# Mutating an antibody against a TonB C-terminal domain-containing protein

An arginine projects from a helix on the target, with a glutamate one turn before it and two leucines one turn after. The target is a TonB C-terminal domain-containing protein from unclassified Candidatus Hydrogenedentes, and the binder is an antibody Fv.

Target: MARTPVRAERSEAKIVERLPTELDVWGSLVQRKVERLWVVPGGIALDAEETTAEVSFVVDRDGNLVGDPIIIKHASDLRLGESGLRAILLAAPFPPLPESFARSQQRVVYGFSLHR

Starting design: VH: QVQLVQSGGEVKKPGASVKVSCKASGYPFLKYAISWVRQAPGQGLEWMGWINFKDSTTNYEQKFQGRVTMTTDTSTGTAYMELRSLTSDDTAVYYCARHLSLSSSGSLSQVLAVWGQGTTVTVSS VL: DIQLTQSPDSLAVSLGERATINCKSSQSLYSSDFKLDELAWYQQKPGQPPKLLIYWASKRYSGVPDRFSGSGSGTDFTLTISSLQAEDVAVYYCQQNLNSPVTFGGGTKVDIK

Backbone model:
């Protein structure tokens, strides 16, 4: 028997893998940009235990994507992860990494969730 | 580095079969699908179908249904396309191409970002 | 099946001038689920595999020079090369992925005048 469909009342898009502390402000800017561009697909019914999709990507110092983003975790409806991947691709280029940050690239894991 | 490396060119007679390989490397290939696309001399691009690398689910273009078989070897990261009952109309360069997304539907599932170098198949009597 | 018709079949453009390529779809390529058009553009230089330039009608793929831009919606789409360079001599293809089977336009050959 399938689980009772859950109608989402709240959507949440956030960075789920902890960033270096030096990137706290940068991470907030990234989240604001992605949240603005994320379009949640209509009619998604999710299993209660599979309500989050995760997308992994890498950003260089200028805010450009390095290579392609990857959906590394799907929700029960594959359209959630694809919507998140779309949002990441539309949001690029991101704000540049801070000049004080030592690395030339940063990996980000972004979660896209539907909740009651 | 992300790449798709295809097997070498082949010359076949009408009625034979050809099996082209496509070795994926430099990325998590189980997370992607592969399309096969061919191009006859002086002609445009013709999509043949795609295969999900992990579970071998396929979607063939109707023209090739019954003549084409697509498979993968997940232990080696290699995709295969076999085309049977060849005619001279099958003379073409055959490409494998990686999708941006695993999903068989949606906005990214058949955007072809990474292409193999191509395999020339010549069918002549 | 969705048919894509490209025009012109070929064009010659002077170095540094604008090249414009059109792609017309037999039906709308708009996806309401994602609120975008499912059209891509590829460049193919002689002896090479195709290379992705543009997807979602207007999103430039990573590493593609900004002189390449895509526009349009619904059934009518355009690829523009704002200042043609010698290395842009190629055949250009549009491609839809709204519906299976995936289909391509017939191609547009771009040459230097």

H: and L: mark the antibody's heavy and light chains, target residues have no prefix, and numbering is sequential along each chain. Each step mutates the parent, the best design so far. All structures and outcomes are computed, not measured.

## Step 1: H:S101Q, H:L108P and L:K59L

H:S101 grazes E82, H:L108 rests against L85 and L89, and L:K59 hydrogen-bonds to the backbone of L89 and A92. Computed binding goes down, so the parent stays. The variant cannot be placed reliably; lost hydrogen bonds or a proline-constrained loop could be responsible.

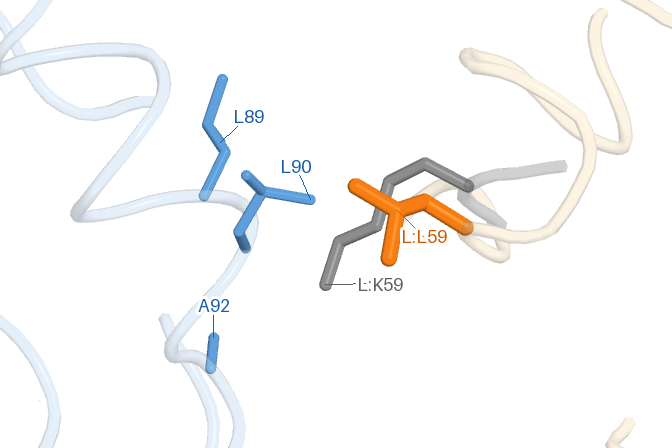
L:K59L beside L89, L90 and A92, with the old side chain gray, the new one orange and target residues blue. These views use one predicted model apiece and draw its polar contacts as dashes; the text goes by what most predictions agree on, which may be fewer bonds.

## Step 2: L:L36F

L:L36 lies against R86, the helix's arginine. Predicted affinity is lower, and the leucine is kept. No dependable binding geometry emerges, perhaps because the ring is too bulky here.

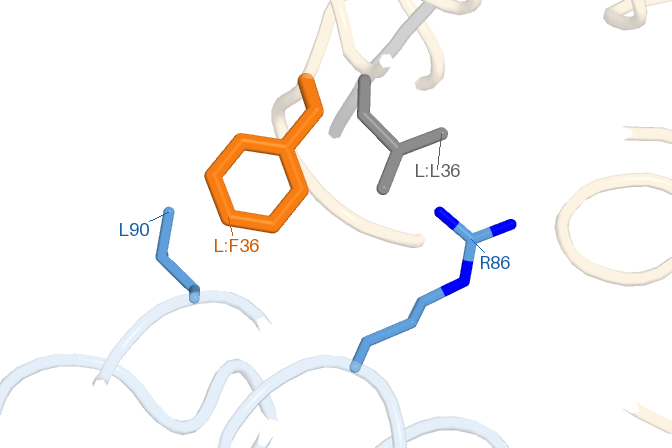
L:L36F beside R86 and L90.

## Step 3: L:Y61N

L:Y61 leans on D68 and hydrogen-bonds to it. The modelled interface improves, making this variant the parent. The asparagine makes no lasting contact, and packing fades between H:P28 and I70 and between L:Y55 and L89. However, L:E38 gains a salt bridge to R86. Removing the tyrosine may let the antibody settle into this pairing.

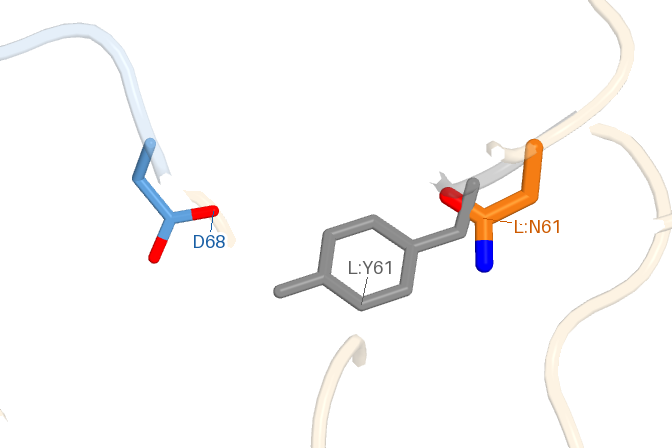
L:Y61N beside D68.

## Step 4: H:S107Q and L:Y55W

H:S107 brushes E82 and R86, while L:Y55 just reaches L89. The predicted loss is large, and neither mutation is kept. The complex is poorly defined, though both side chains grow and might crowd the helix.

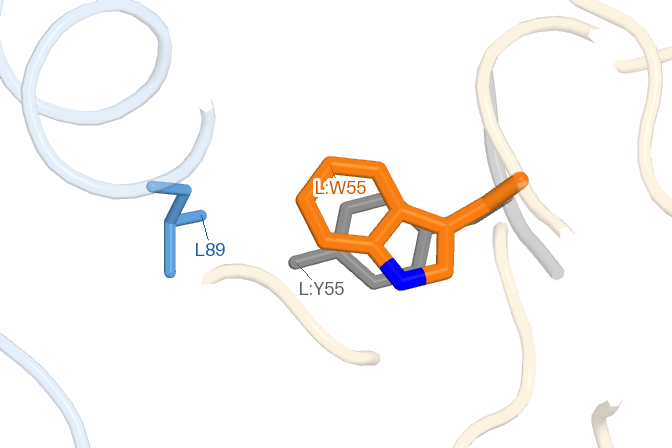
L:Y55W beside L89.

## Step 5: H:S103G, H:S107P and L:E38I

Both serines skim E82, H:S107 also skims R86, and L:E38 pairs with that arginine. Computed binding drops sharply, leaving the parent unchanged. The new contacts are uncertain. Isoleucine cannot form the salt bridge, but glycine and proline could also disturb the heavy-chain loop.

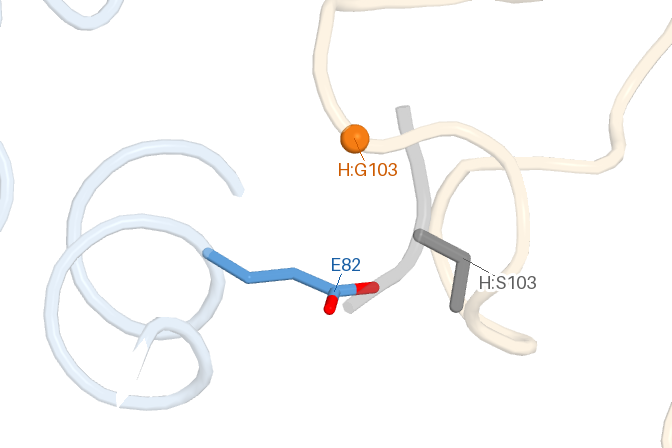
H:S103G near E82, with the variant overlaid on the parent's pose.

## Step 6: H:S103I, H:S107D and L:K35R

The same serines change, along with L:K35, which contacts V39. By the model, this variant is much less likely to bind, and it is dropped. Its placement is unreliable, so repulsion between the new aspartate and E82 is only a possibility.

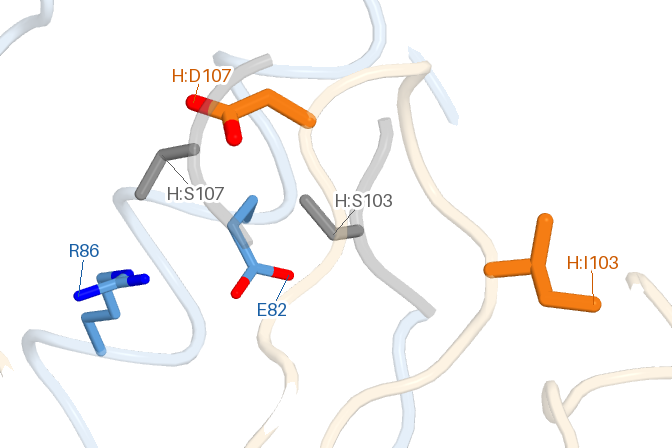
H:S107D and H:S103I near E82 and R86.

## Step 7: H:S103N and L:W56Y

H:S103 lightly touches E82, whereas L:W56 spreads across R86, L89 and L90. The modelled interface deteriorates badly, and the parent stands. No clear pose results. Tyrosine may cover this largely nonpolar patch less well, although H:S103N could contribute.

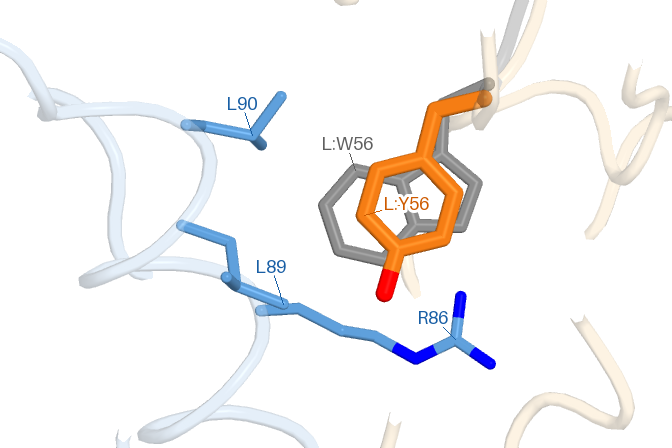
L:W56Y beside R86, L89 and L90.

## Step 8: H:H99E

H:H99 has no persistent contact with the target. Predicted affinity is about the same, so the histidine stays. Glutamate finds no partner either, which probably explains why its charge matters little.

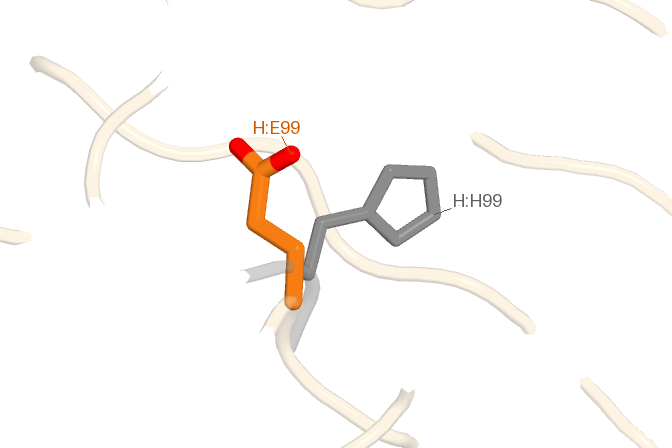
H:H99E, with no target residue near enough to draw.

## Step 9: H:L100I, H:L108S and H:A113T

In this parent H:L100 meets L89, while H:L108 and H:A113 lack steady target contacts. The result is a predicted gain, and all three mutations carry forward. H:I100 still meets L89, H:S108 makes a backbone hydrogen bond to R86, and H:P28 regains I70. The loop may sit better, but no single mutation can be credited.

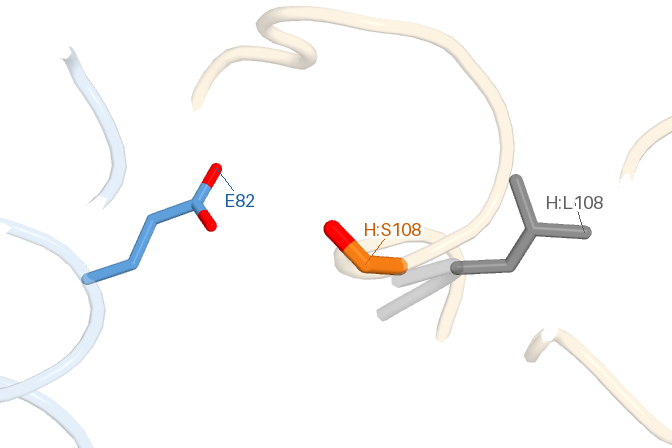
H:L108S near E82.

## Step 10: H:R98N, L:F34S and L:L36E

H:R98 forms a salt bridge with D68, L:F34 covers R79, E82, S83 and R86, and L:L36 adjoins R86. Predicted affinity is far lower, and the set is discarded. The geometry is unresolved, but giving up a charge pair and broad packing together is plausibly costly.

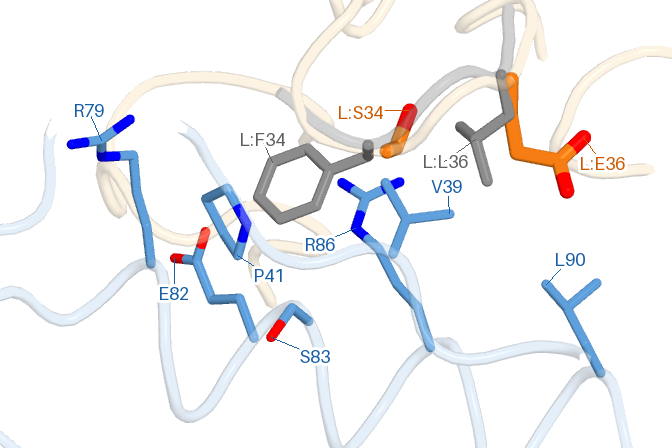
L:F34S and L:L36E overlaid on the parent's pose, near R79, E82, S83, R86 and L90.

## Step 11: H:S108A, L:L36R and L:Y55I

H:S108 has its backbone bond to R86, L:L36 sits against that arginine, and L:Y55 grazes L89. Computed binding falls steeply, so the parent remains. There is no trustworthy pose, though a positive charge beside R86 is a reasonable suspect.

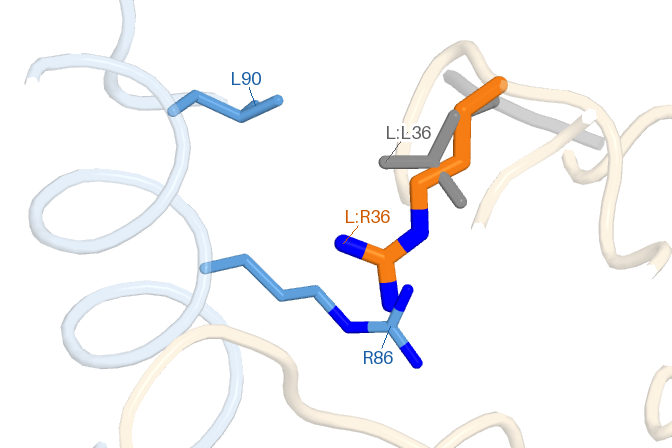
L:L36R overlaid on the parent's pose, near R86 and L90.

## Step 12: H:I100L, H:S108G and L:F34D

H:I100 contacts L89, H:S108 bonds to R86, and L:F34 lies along the helix from R79 to R86. Computed binding hardly moves, and the parent is retained. Leucine keeps the L89 contact, but glycine loses the hydrogen bond, and the salt bridge from L:D33 to R79 disappears. L:D34 touches R86 and forms a salt bridge with it, which may compensate.

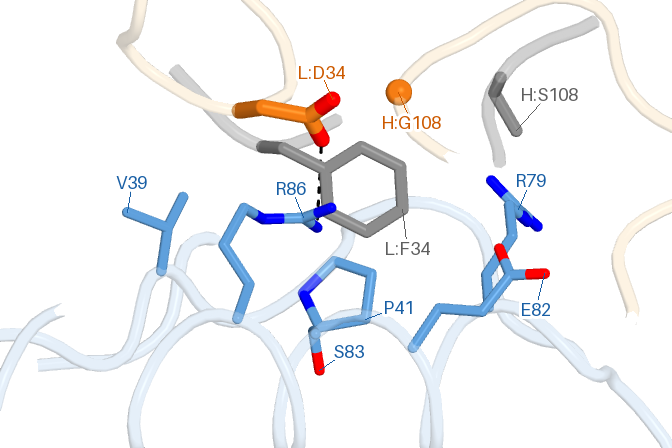
L:F34D and H:S108G near R79, E82, S83 and R86.

## Step 13: L:D33I and L:W56E

L:D33 pairs with R79, and L:W56 covers R86, L89 and L90. A large predicted loss follows, and both mutations are dropped. The new contacts cannot be read with confidence, but the chemistry looks mismatched: a hydrocarbon replaces an arginine's partner, and a charge faces leucines.

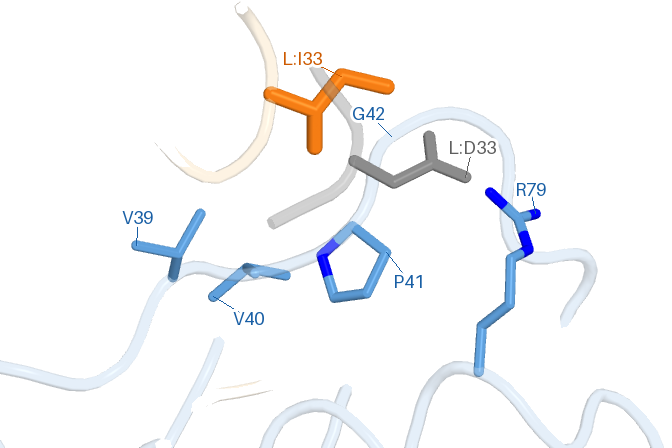
L:D33I overlaid on the parent's pose, near V39, P41 and R79.

## Step 14: H:S101I and H:S105Y

H:S101 only brushes I71, E82 and L85, and H:S105 has no stable contact. Computed binding goes up, giving a new parent. H:I101 nestles against E82, L85, R86 and L89. H:Y105 meets R79 as L:F34 leaves it, and L:K59 adds packing and a hydrogen bond to the backbone at L90. Either larger side chain, or both, may help by filling unused space.

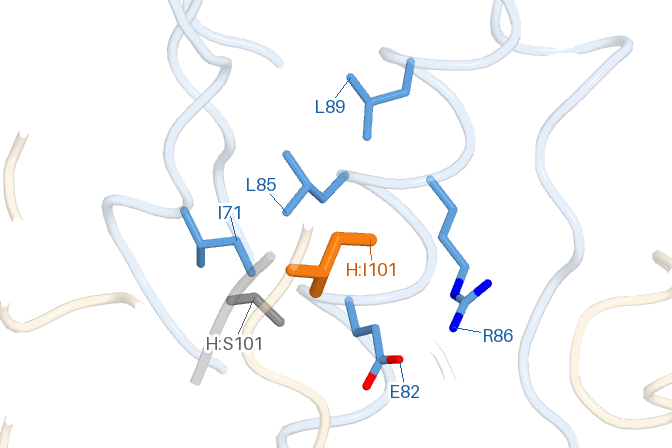
H:S101I among I71, E82, L85, R86 and L89.

## Step 15: H:Y105K, L:F34S and L:Y55W

H:Y105 rests on R79, L:F34 contacts E82 and R86, and L:Y55 skims L89. The modelled interface deteriorates severely, and the parent holds. L:W55 presses against L89, but H:K105 scarcely reaches R79 and L:S34 keeps only R86. Also lost are the L:E38 salt bridge and the contacts of H:Y32 with I70 and H:I101 with E82. Such scattered losses suggest that the whole antibody shifts.

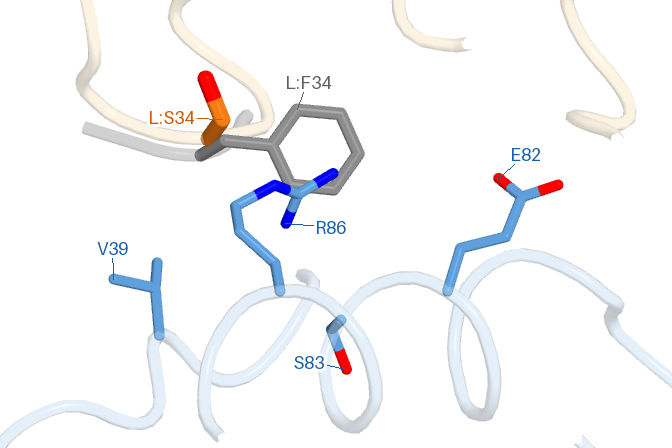
L:F34S near V39, E82, S83 and R86.

## Step 16: H:Y32F, L:S31N and L:V102L

H:Y32 contacts I70, while neither light-chain residue steadily engages the target. Predicted affinity is higher, and all three mutations are kept. H:F32 touches both D68 and I70, L:N31 grazes R86, L:L102 stays out of contact, and H:S104 gains a hydrogen bond to E82. Losing the hydroxyl may let the ring fit more closely, though its effect is not isolated.

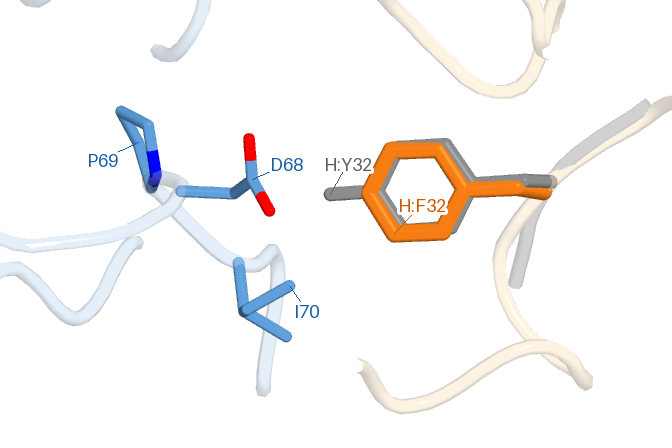
H:Y32F beside D68, P69 and I70.

## The final design

The best design comes from step 16 and is far more likely to bind than the start, by the model. It carries H:Y32F, H:L100I, H:S101I, H:S105Y, H:L108S, H:A113T, L:S31N, L:Y61N and L:V102L.

Final design: VH: QVQLVQSGGEVKKPGASVKVSCKASGYPFLKFAISWVRQAPGQGLEWMGWINFKDSTTNYEQKFQGRVTMTTDTSTGTAYMELRSLTSDDTAVYYCARHIILSSYGSSSQVLTVWGQGTTVTVSS VL: DIQLTQSPDSLAVSLGERATINCKSSQSLYNSDFKLDELAWYQQKPGQPPKLLIYWASKRNSGVPDRFSGSGSGTDFTLTISSLQAEDVAVYYCQQNLNSPLTFGGGTKVDIK

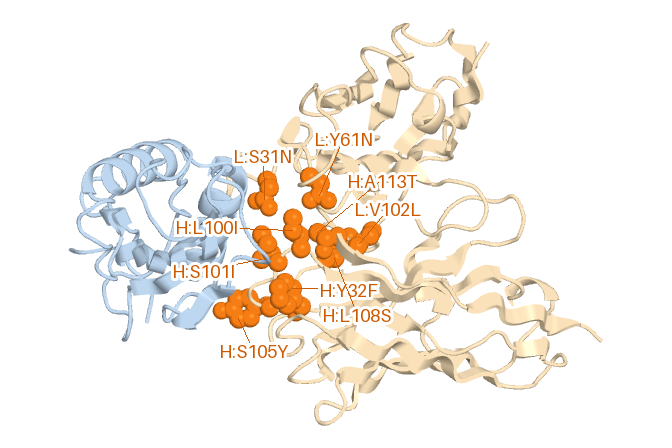
The final complex, with the target pale blue, the binder pale orange and side chains that differ from the start as orange spheres.

## What this target wants

The predictions favor nonpolar cover along the helix: H:I100 at L89, H:I101 at L85 and R86, and L:W56 across R86, L89 and L90. L:F34 adds an aromatic face beside R86, although aspartate is tolerated there in one combination. Nearby, H:P28, H:K31 and H:F32 gather around I70.

The favored design also pairs opposite charges: L:E38 with R86, L:D33 with R79, and H:R98 with D68. Hydrogen-bond donors complete the site, with L:K59 reaching the backbone at the helix's end and H:S104 engaging L78 and E82.

The clearest single-mutation lessons are that the model prefers asparagine to tyrosine at L:61 and leucine to phenylalanine at L:36. Other warnings come from combined mutations and are less certain. The predictions argue against removing salt bridges without compensation, charging L:36, putting serine at L:34, or replacing L:Y55, L:W56, H:S103 or H:S107 with the residues tried here.